The target is a response regulatory domain-containing protein from Pseudomonadaceae, possibly a single domain of it.

Target sequence: MKPLLRILHVEDVPSIQVVTRIALEKLGGFEVLSCASAQEALQQAPVFKPDMILLDVMLPQISGIELLRQLASLIDLQQTPVVLLTGQPDDPADPEELQRLGVRKLLHKPFDPLQLATKLNEIWNAEHE

Starting binder sequence: MSEEDRERFRELLRRIFERYPELEERYGEFLGLVPPARDPEGRPVLLVEREDGSVVAKPLEEIMEFFSEIQRMFDREAHEILYELGELLA

In silico complex, binder last:
Amino acid sequence: MKPLLRILHVEDVPSIQVVTRIALEKLGGFEVLSCASAQEALQQAPVFKPDMILLDVMLPQISGIELLRQLASLIDLQQTPVVLLTGQPDDPADPEELQRLGVRKLLHKPFDPLQLATKLNEIWNAEHE
Amino acid sequence: MSEEDRERFRELLRRIFERYPELEERYGEFLGLVPPARDPEGRPVLLVEREDGSVVAKPLEEIMEFFSEIQRMFDREAHEILYELGELLA
């Protein structure tokens, strides 16, 4: 089974971005590329070739869901599990669309950075059982 | 971590503790932070110098708990301080 290594992290709030990166890199041992915007994520994702995308639904200019719709033409989202971070109780799109966009899990904010690496590994391992 | 980075880190912590004095009781030892290290199992740890000159290893999880408490606050200045603290530690 291939271990999870490369995570694309899309988060525009600087404090959340840096805390998450520390948690994933230093506690989780992952290779993390952090993007502060949808535009940056669209430019970097095809080059970075992530194993997993960790994505805030709320981004400036366009939503995380719209970002995923655009990413679908650039990388294979069916082979790249997506974990959405949301601050709202309702799903950001219908379940069928979330599945088509590669979304495997919704994590509600605020999330515990101490548990994040473990949760991402659990999601990854479930994909490969 | 340079000596300038350590002094900035302490300054930022003092600003957090001024705003939230109850956090100093639990996390005030981080004012003594020195460059990070790893424990014998290879896990990252923080080294903290106490006033008597002794150095104590603390697991990285302890500062992440502190950061998590700040992250949950609805306080823009605290979040700005948190960002700088994280950048210095990263």

All structures and outcomes here come from a model's predictions, and none was measured in a lab.

Problem: What does Gln71Met, in the binder's third helix, do to the starting design?

Solution: The change is expected to enhance affinity, and this variant becomes the baseline. Gln71 rests against the target's Ile16 alone, whereas methionine also reaches Val19 and Pro113. A flexible, nonpolar side chain probably suits this hydrophobic patch better than a polar amide does.

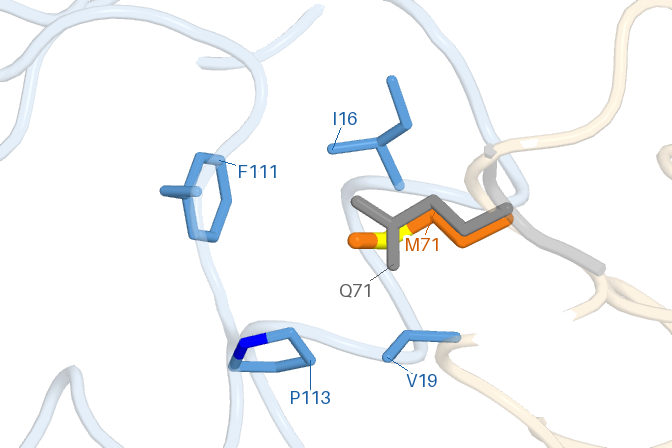
Gln71Met is shown with the old side chain in gray, the new one in orange, and target residues Ile16, Val19, Phe111 and Pro113 in blue. In every panel, a dashed line is a polar contact in that particular model; the text counts only contacts that most of the models share.

Problem: How does the binder fare with Val56Thr in strand 3 and Phe67Ile in helix 3?

Solution: It is inferior by the score, so both changes are dropped. Position 56 has no stable contact with the target in either form. Isoleucine at 67 still meets the target's Val19, but the binder's Met64 loses its contact with that valine. Replacing the ring may disturb neighbouring packing, although Val56Thr could also contribute.

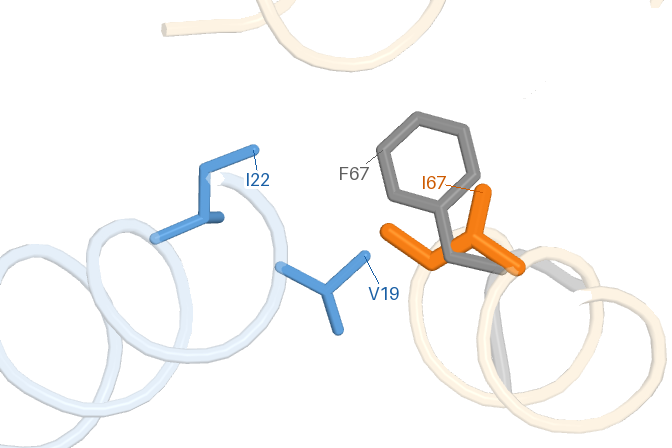
Phe67Ile is shown with target residues Val19 and Ile22.

Problem: What follows from Glu87Ala in the binder's fourth helix?

Solution: Predicted affinity is about the same, and the baseline stands. Glu87 lies against the target's Val18 and forms a salt bridge with its Arg21, while alanine only grazes Val18. The charge pair seems to add little, as is common when water competes for both partners.

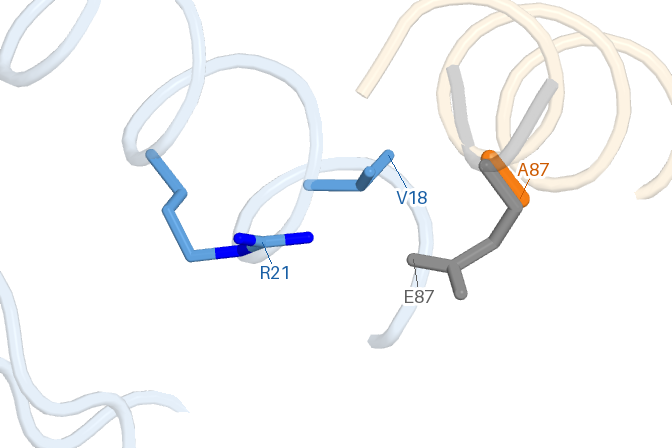
Glu87Ala appears beside target residues Val18 and Arg21.

Problem: What is the effect of Met64Trp in binder helix 3?

Solution: By the model, this variant is far less likely to bind, and Met64 stays. Methionine nestles among the target's Val19, Ile22, Ala23 and Leu114. With tryptophan, the binder cannot be placed reliably, so its contacts are unknown. The rigid double ring is plausibly too bulky for this space.

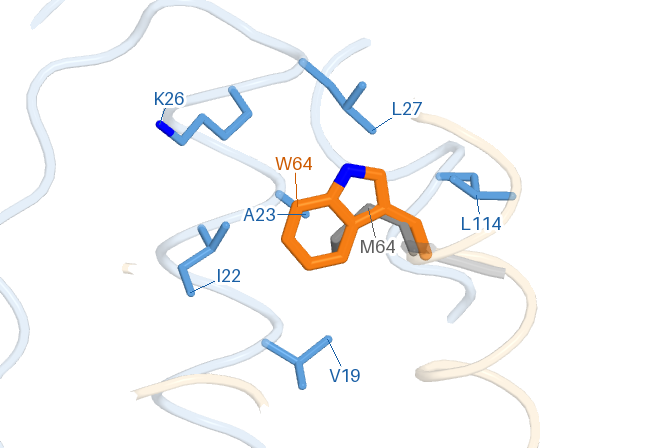
Met64Trp is drawn among target residues Val19, Ile22, Ala23, Lys26, Leu27 and Leu114.

Problem: How do Leu47Tyr in strand 2 and Glu65Arg in helix 3 affect the binder?

Solution: The pair is superior by the score, and both changes enter the baseline. Position 47 makes no lasting contact with the target before or after, and Arg65 leans on the target's Leu114 just as glutamate does. These contacts do not explain the gain, and neither change can be credited alone.

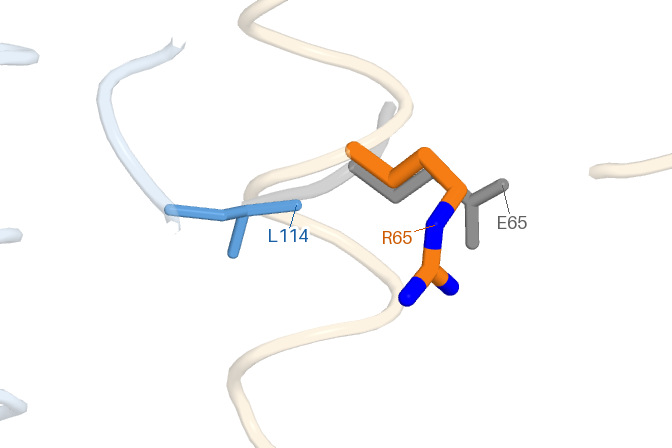
Glu65Arg is shown next to target residue Leu114.

Problem: What happens when binder helix 4 takes both Leu82His and Gly86Asp?

Solution: Affinity is expected to fall sharply, so the baseline is kept. Leu82 sits against the target's Ser15 and Val19, and Gly86 just brushes its Val18 and Ile22. The variant has no dependable modelled position. Placing polar or charged groups against this largely nonpolar surface may be costly, but the two effects cannot be separated.

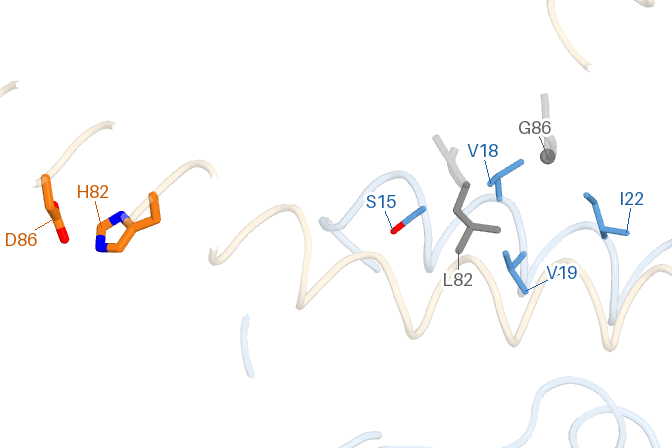
Leu82His and Gly86Asp are overlaid on the earlier design's pose, with target residues Ser15, Val18, Val19 and Ile22.

Problem: How does a binder with Glu61Gln in helix 3 and Leu89Lys in helix 4 compare?

Solution: It is far inferior by the score, and neither change is kept. In the baseline, Glu61 contacts the target's Leu27 and Leu114, while Leu89 skims its Lys26. The model cannot settle on an arrangement for the variant. Removing a negative charge and adding a positive one near the target's Lys26 might be unfavorable, though either change could be responsible.

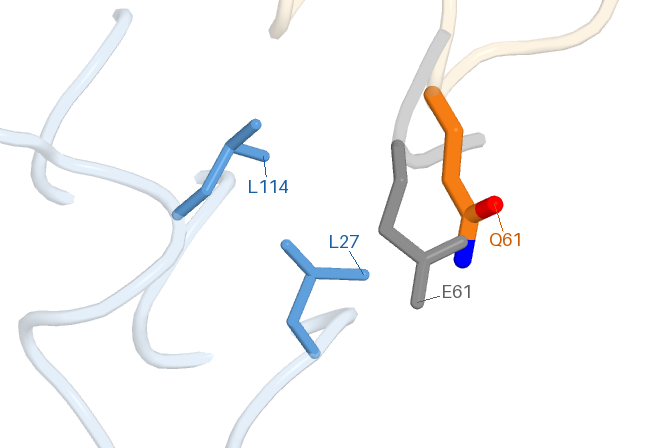
Glu61Gln appears with target residues Leu27 and Leu114.

Problem: What comes of Pro35Glu in strand 1 together with Ala90Gln at the binder's C-terminus?

Solution: The model finds this variant more likely to bind, making it the new baseline. Ala90 only grazes the target's Arg21 and Lys26, whereas glutamine settles against Val18 and Ile22. The binder's Glu87 loses its salt bridge to the target's Arg21, and position 35 has no consistent target contact either way. The added packing might help, but this pair alone cannot show which change matters.

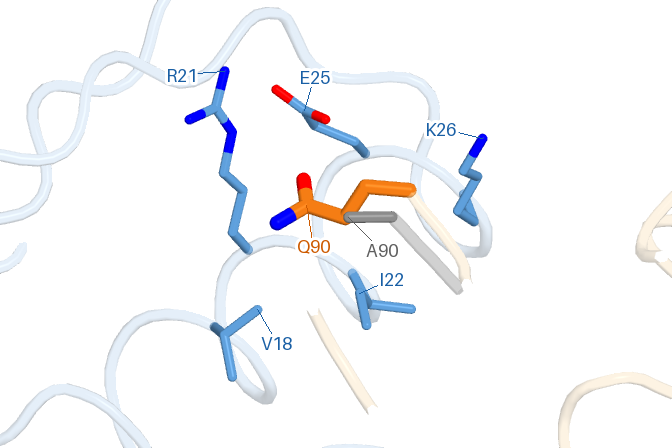
Ala90Gln is drawn with target residues Val18, Arg21, Ile22, Glu25 and Lys26.

Problem: What does Glu87Leu do in binder helix 4?

Solution: The variant is level with the baseline by the score, so Glu87 remains. Glutamate rests on the target's Val18, while leucine makes only glancing contact. Together with the alanine result, this suggests that position 87 contributes little.

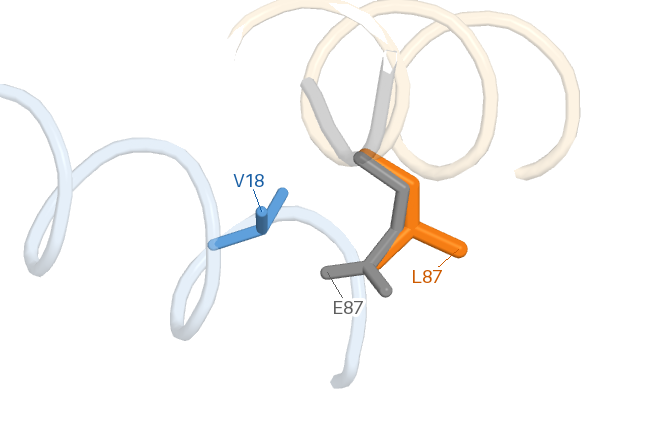
Glu87Leu is shown beside target residue Val18.

Problem: How does the binder respond to Gln90Ala, which restores its original terminal residue?

Solution: It is about as likely to bind, by the model, and the baseline keeps Gln90. Packing against the target's Val18 and Ile22 gives way to faint contacts with Ile22 and Lys26. Glutamine therefore looks dispensable. The earlier gain may owe more to Pro35Glu, although no direct contact accounts for that.

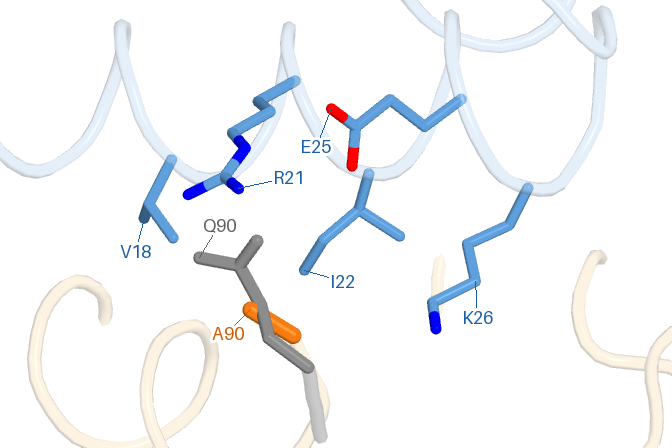
Gln90Ala appears with target residues Val18, Arg21, Ile22, Glu25 and Lys26.

Problem: What is the result of Tyr83Arg in binder helix 4?

Solution: Little difference in affinity is expected, and Tyr83 is retained. Tyrosine covers the target's Pro14, Ser15 and Val18, and arginine keeps the first two of these contacts. The hydrocarbon portion of its long side chain may stand in for part of the ring.

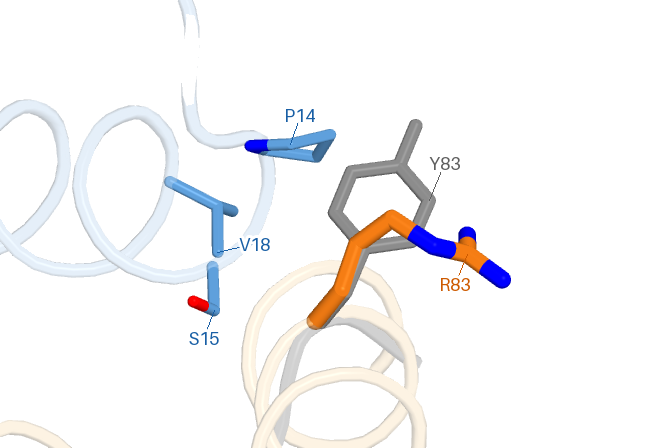
Tyr83Arg is drawn with target residues Pro14, Ser15 and Val18.

Problem: How does the binder fare with Met64Tyr in helix 3 and Glu87Arg in helix 4?

Solution: The pair is expected to reduce affinity greatly and is discarded. In the baseline, Met64 meets the target's Val19, Ile22, Ala23 and Leu114, and Glu87 meets its Val18. No trustworthy complex emerges for the variant. The earlier tryptophan result casts suspicion on a ring at 64, but arginine at 87 could also repel the target's Arg21.

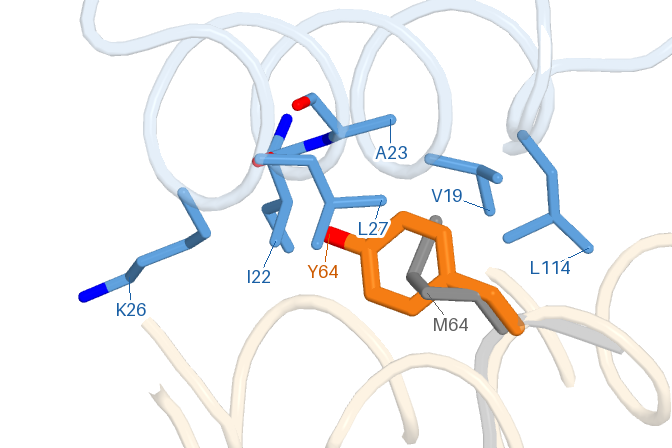
Met64Tyr is shown among target residues Val19, Ile22, Ala23, Lys26, Leu27 and Leu114.

Problem: What happens when the binder combines Met64Trp in helix 3 with Leu82Ala in helix 4?

Solution: Binding becomes much less likely, by the model, and the baseline holds. Met64 and Leu82 normally share the target's Val19, but the variant's placement is too uncertain to read contacts from. Shortening residue 82 evidently does not compensate for tryptophan, and it may sacrifice useful packing on the target's Ser15 and Val19.

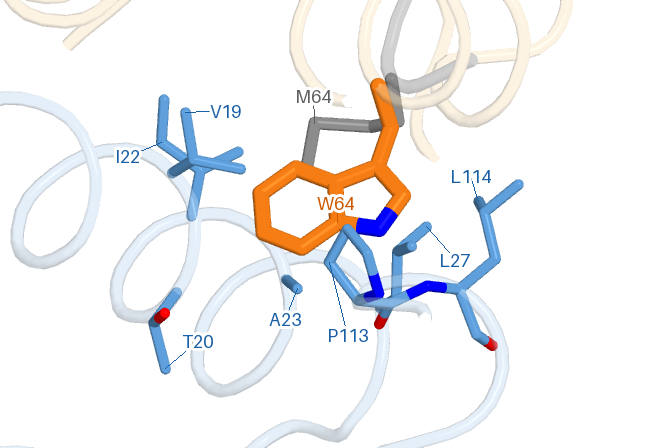
Met64Trp is overlaid on the earlier design's pose, with target residues including Val19, Ile22, Ala23 and Leu114.

Problem: What do Arg14Glu in helix 1 and Phe74Gln in a loop do to the binder?

Solution: They leave predicted affinity essentially unchanged and are not adopted. Neither position engages the target steadily, before or after. That may be why a charge reversal and the loss of a ring are tolerated together.

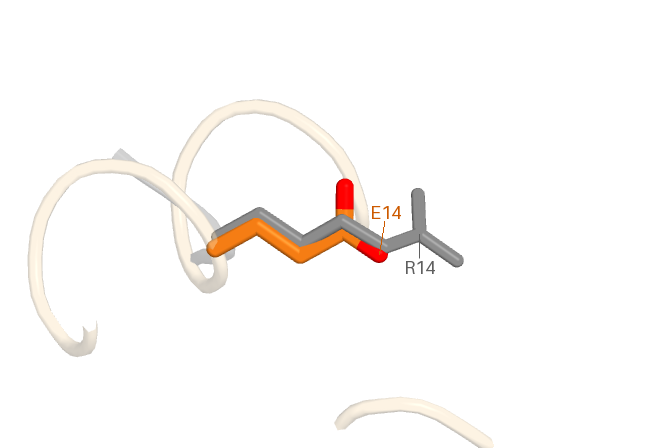
Arg14Glu is shown with no target residue near enough to draw.

Problem: How does a binder carrying Glu62Leu in helix 3 and His79Gly in helix 4 compare?

Solution: By the score it is far inferior, so the baseline is unchanged. His79 lies against the target's Ser15 and hydrogen bonds to it, while glycine hardly reaches it. The binder's Tyr83 also loses contact with that serine, and its Gln90 with the target's Val18. Position 62 has no regular target contact in either form. The lost hydrogen bond and glycine's tendency to loosen helices are plausible causes, though His79Gly is not tested alone.

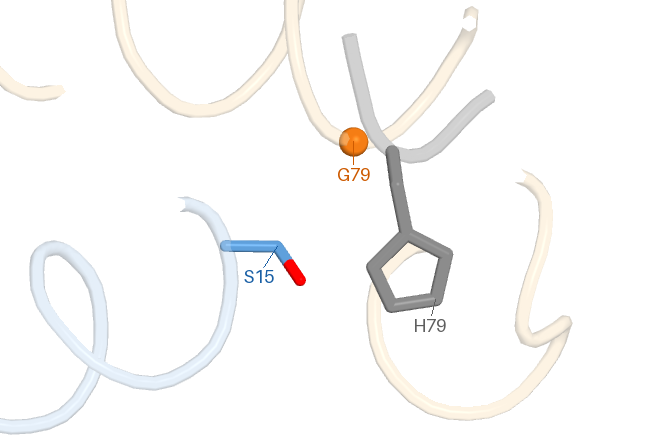
His79Gly appears next to target residue Ser15.

Problem: What follows from Met71Asp in helix 3 and Gln90Phe at the binder's C-terminus?

Solution: A large reduction in affinity is expected, and both changes are dropped. Asp71 keeps contact with the target's Ile16 and gains a hydrogen bond to Ser15, but gives up Val19 and Pro113. Phe90 rests on the target's Ile22 and Lys26 instead of Val18 and Ile22. Elsewhere, the binder's Phe67 shifts from the target's Val19 to Ile22, its Ser68 leaves the target's Pro113, and its Arg72 loses a hydrogen bond to the target's Phe111 backbone. A charge in the hydrophobic patch probably unsettles helix 3, although Phe90 may share the blame.

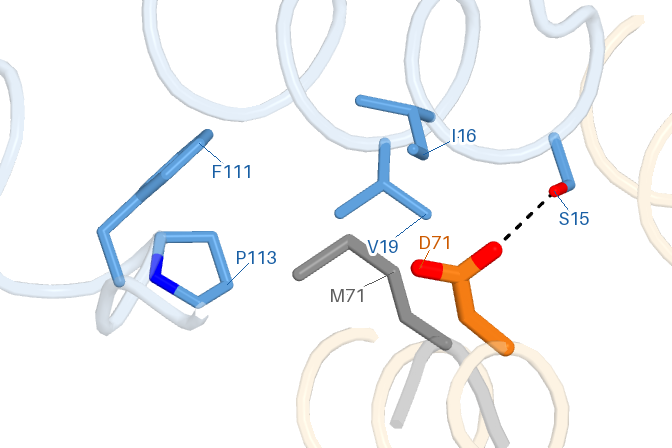
Met71Asp is drawn with target residues Ser15, Ile16, Val19, Phe111 and Pro113.

The best design overall carries Pro35Glu, Leu47Tyr, Glu65Arg, Gln71Met and Ala90Gln. By the model, it is far more likely to bind than the starting design, and its interface is predicted with confidence.

Final binder sequence: MSEEDRERFRELLRRIFERYPELEERYGEFLGLVEPARDPEGRPVLYVEREDGSVVAKPLEEIMRFFSEIMRMFDREAHEILYELGELLQ

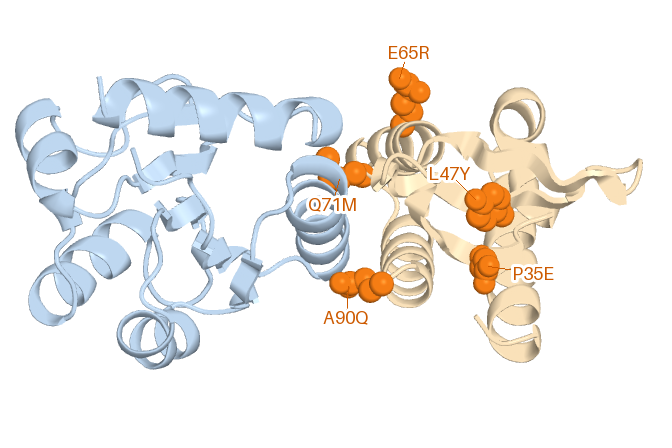
The whole final complex shows the target in pale blue and the binder in pale orange, with side chains that differ from the start as orange spheres.

The predictions favor a binder whose third and fourth helices cover the target's nonpolar surface around Ile16, Val19, Ile22, Ala23, Pro113 and Leu114. The clearest preference is for flexible, hydrophobic methionine at binder positions 64 and 71. Evidence from paired changes also supports keeping Phe67 and Leu82 against the target's Val19, His79 as a hydrogen bond partner for its Ser15, and Glu61, Gly86 and Leu89 as they are. Binder positions 83, 87 and 90 appear more forgiving, since each can shed a contact at little predicted cost.

The predictions argue against a bulky aromatic ring at binder position 64. Less certainly, because these changes come in pairs, they also disfavor aspartate at 71 or 86, histidine at 82, glycine at 79, and added positive charge near the target's Lys26.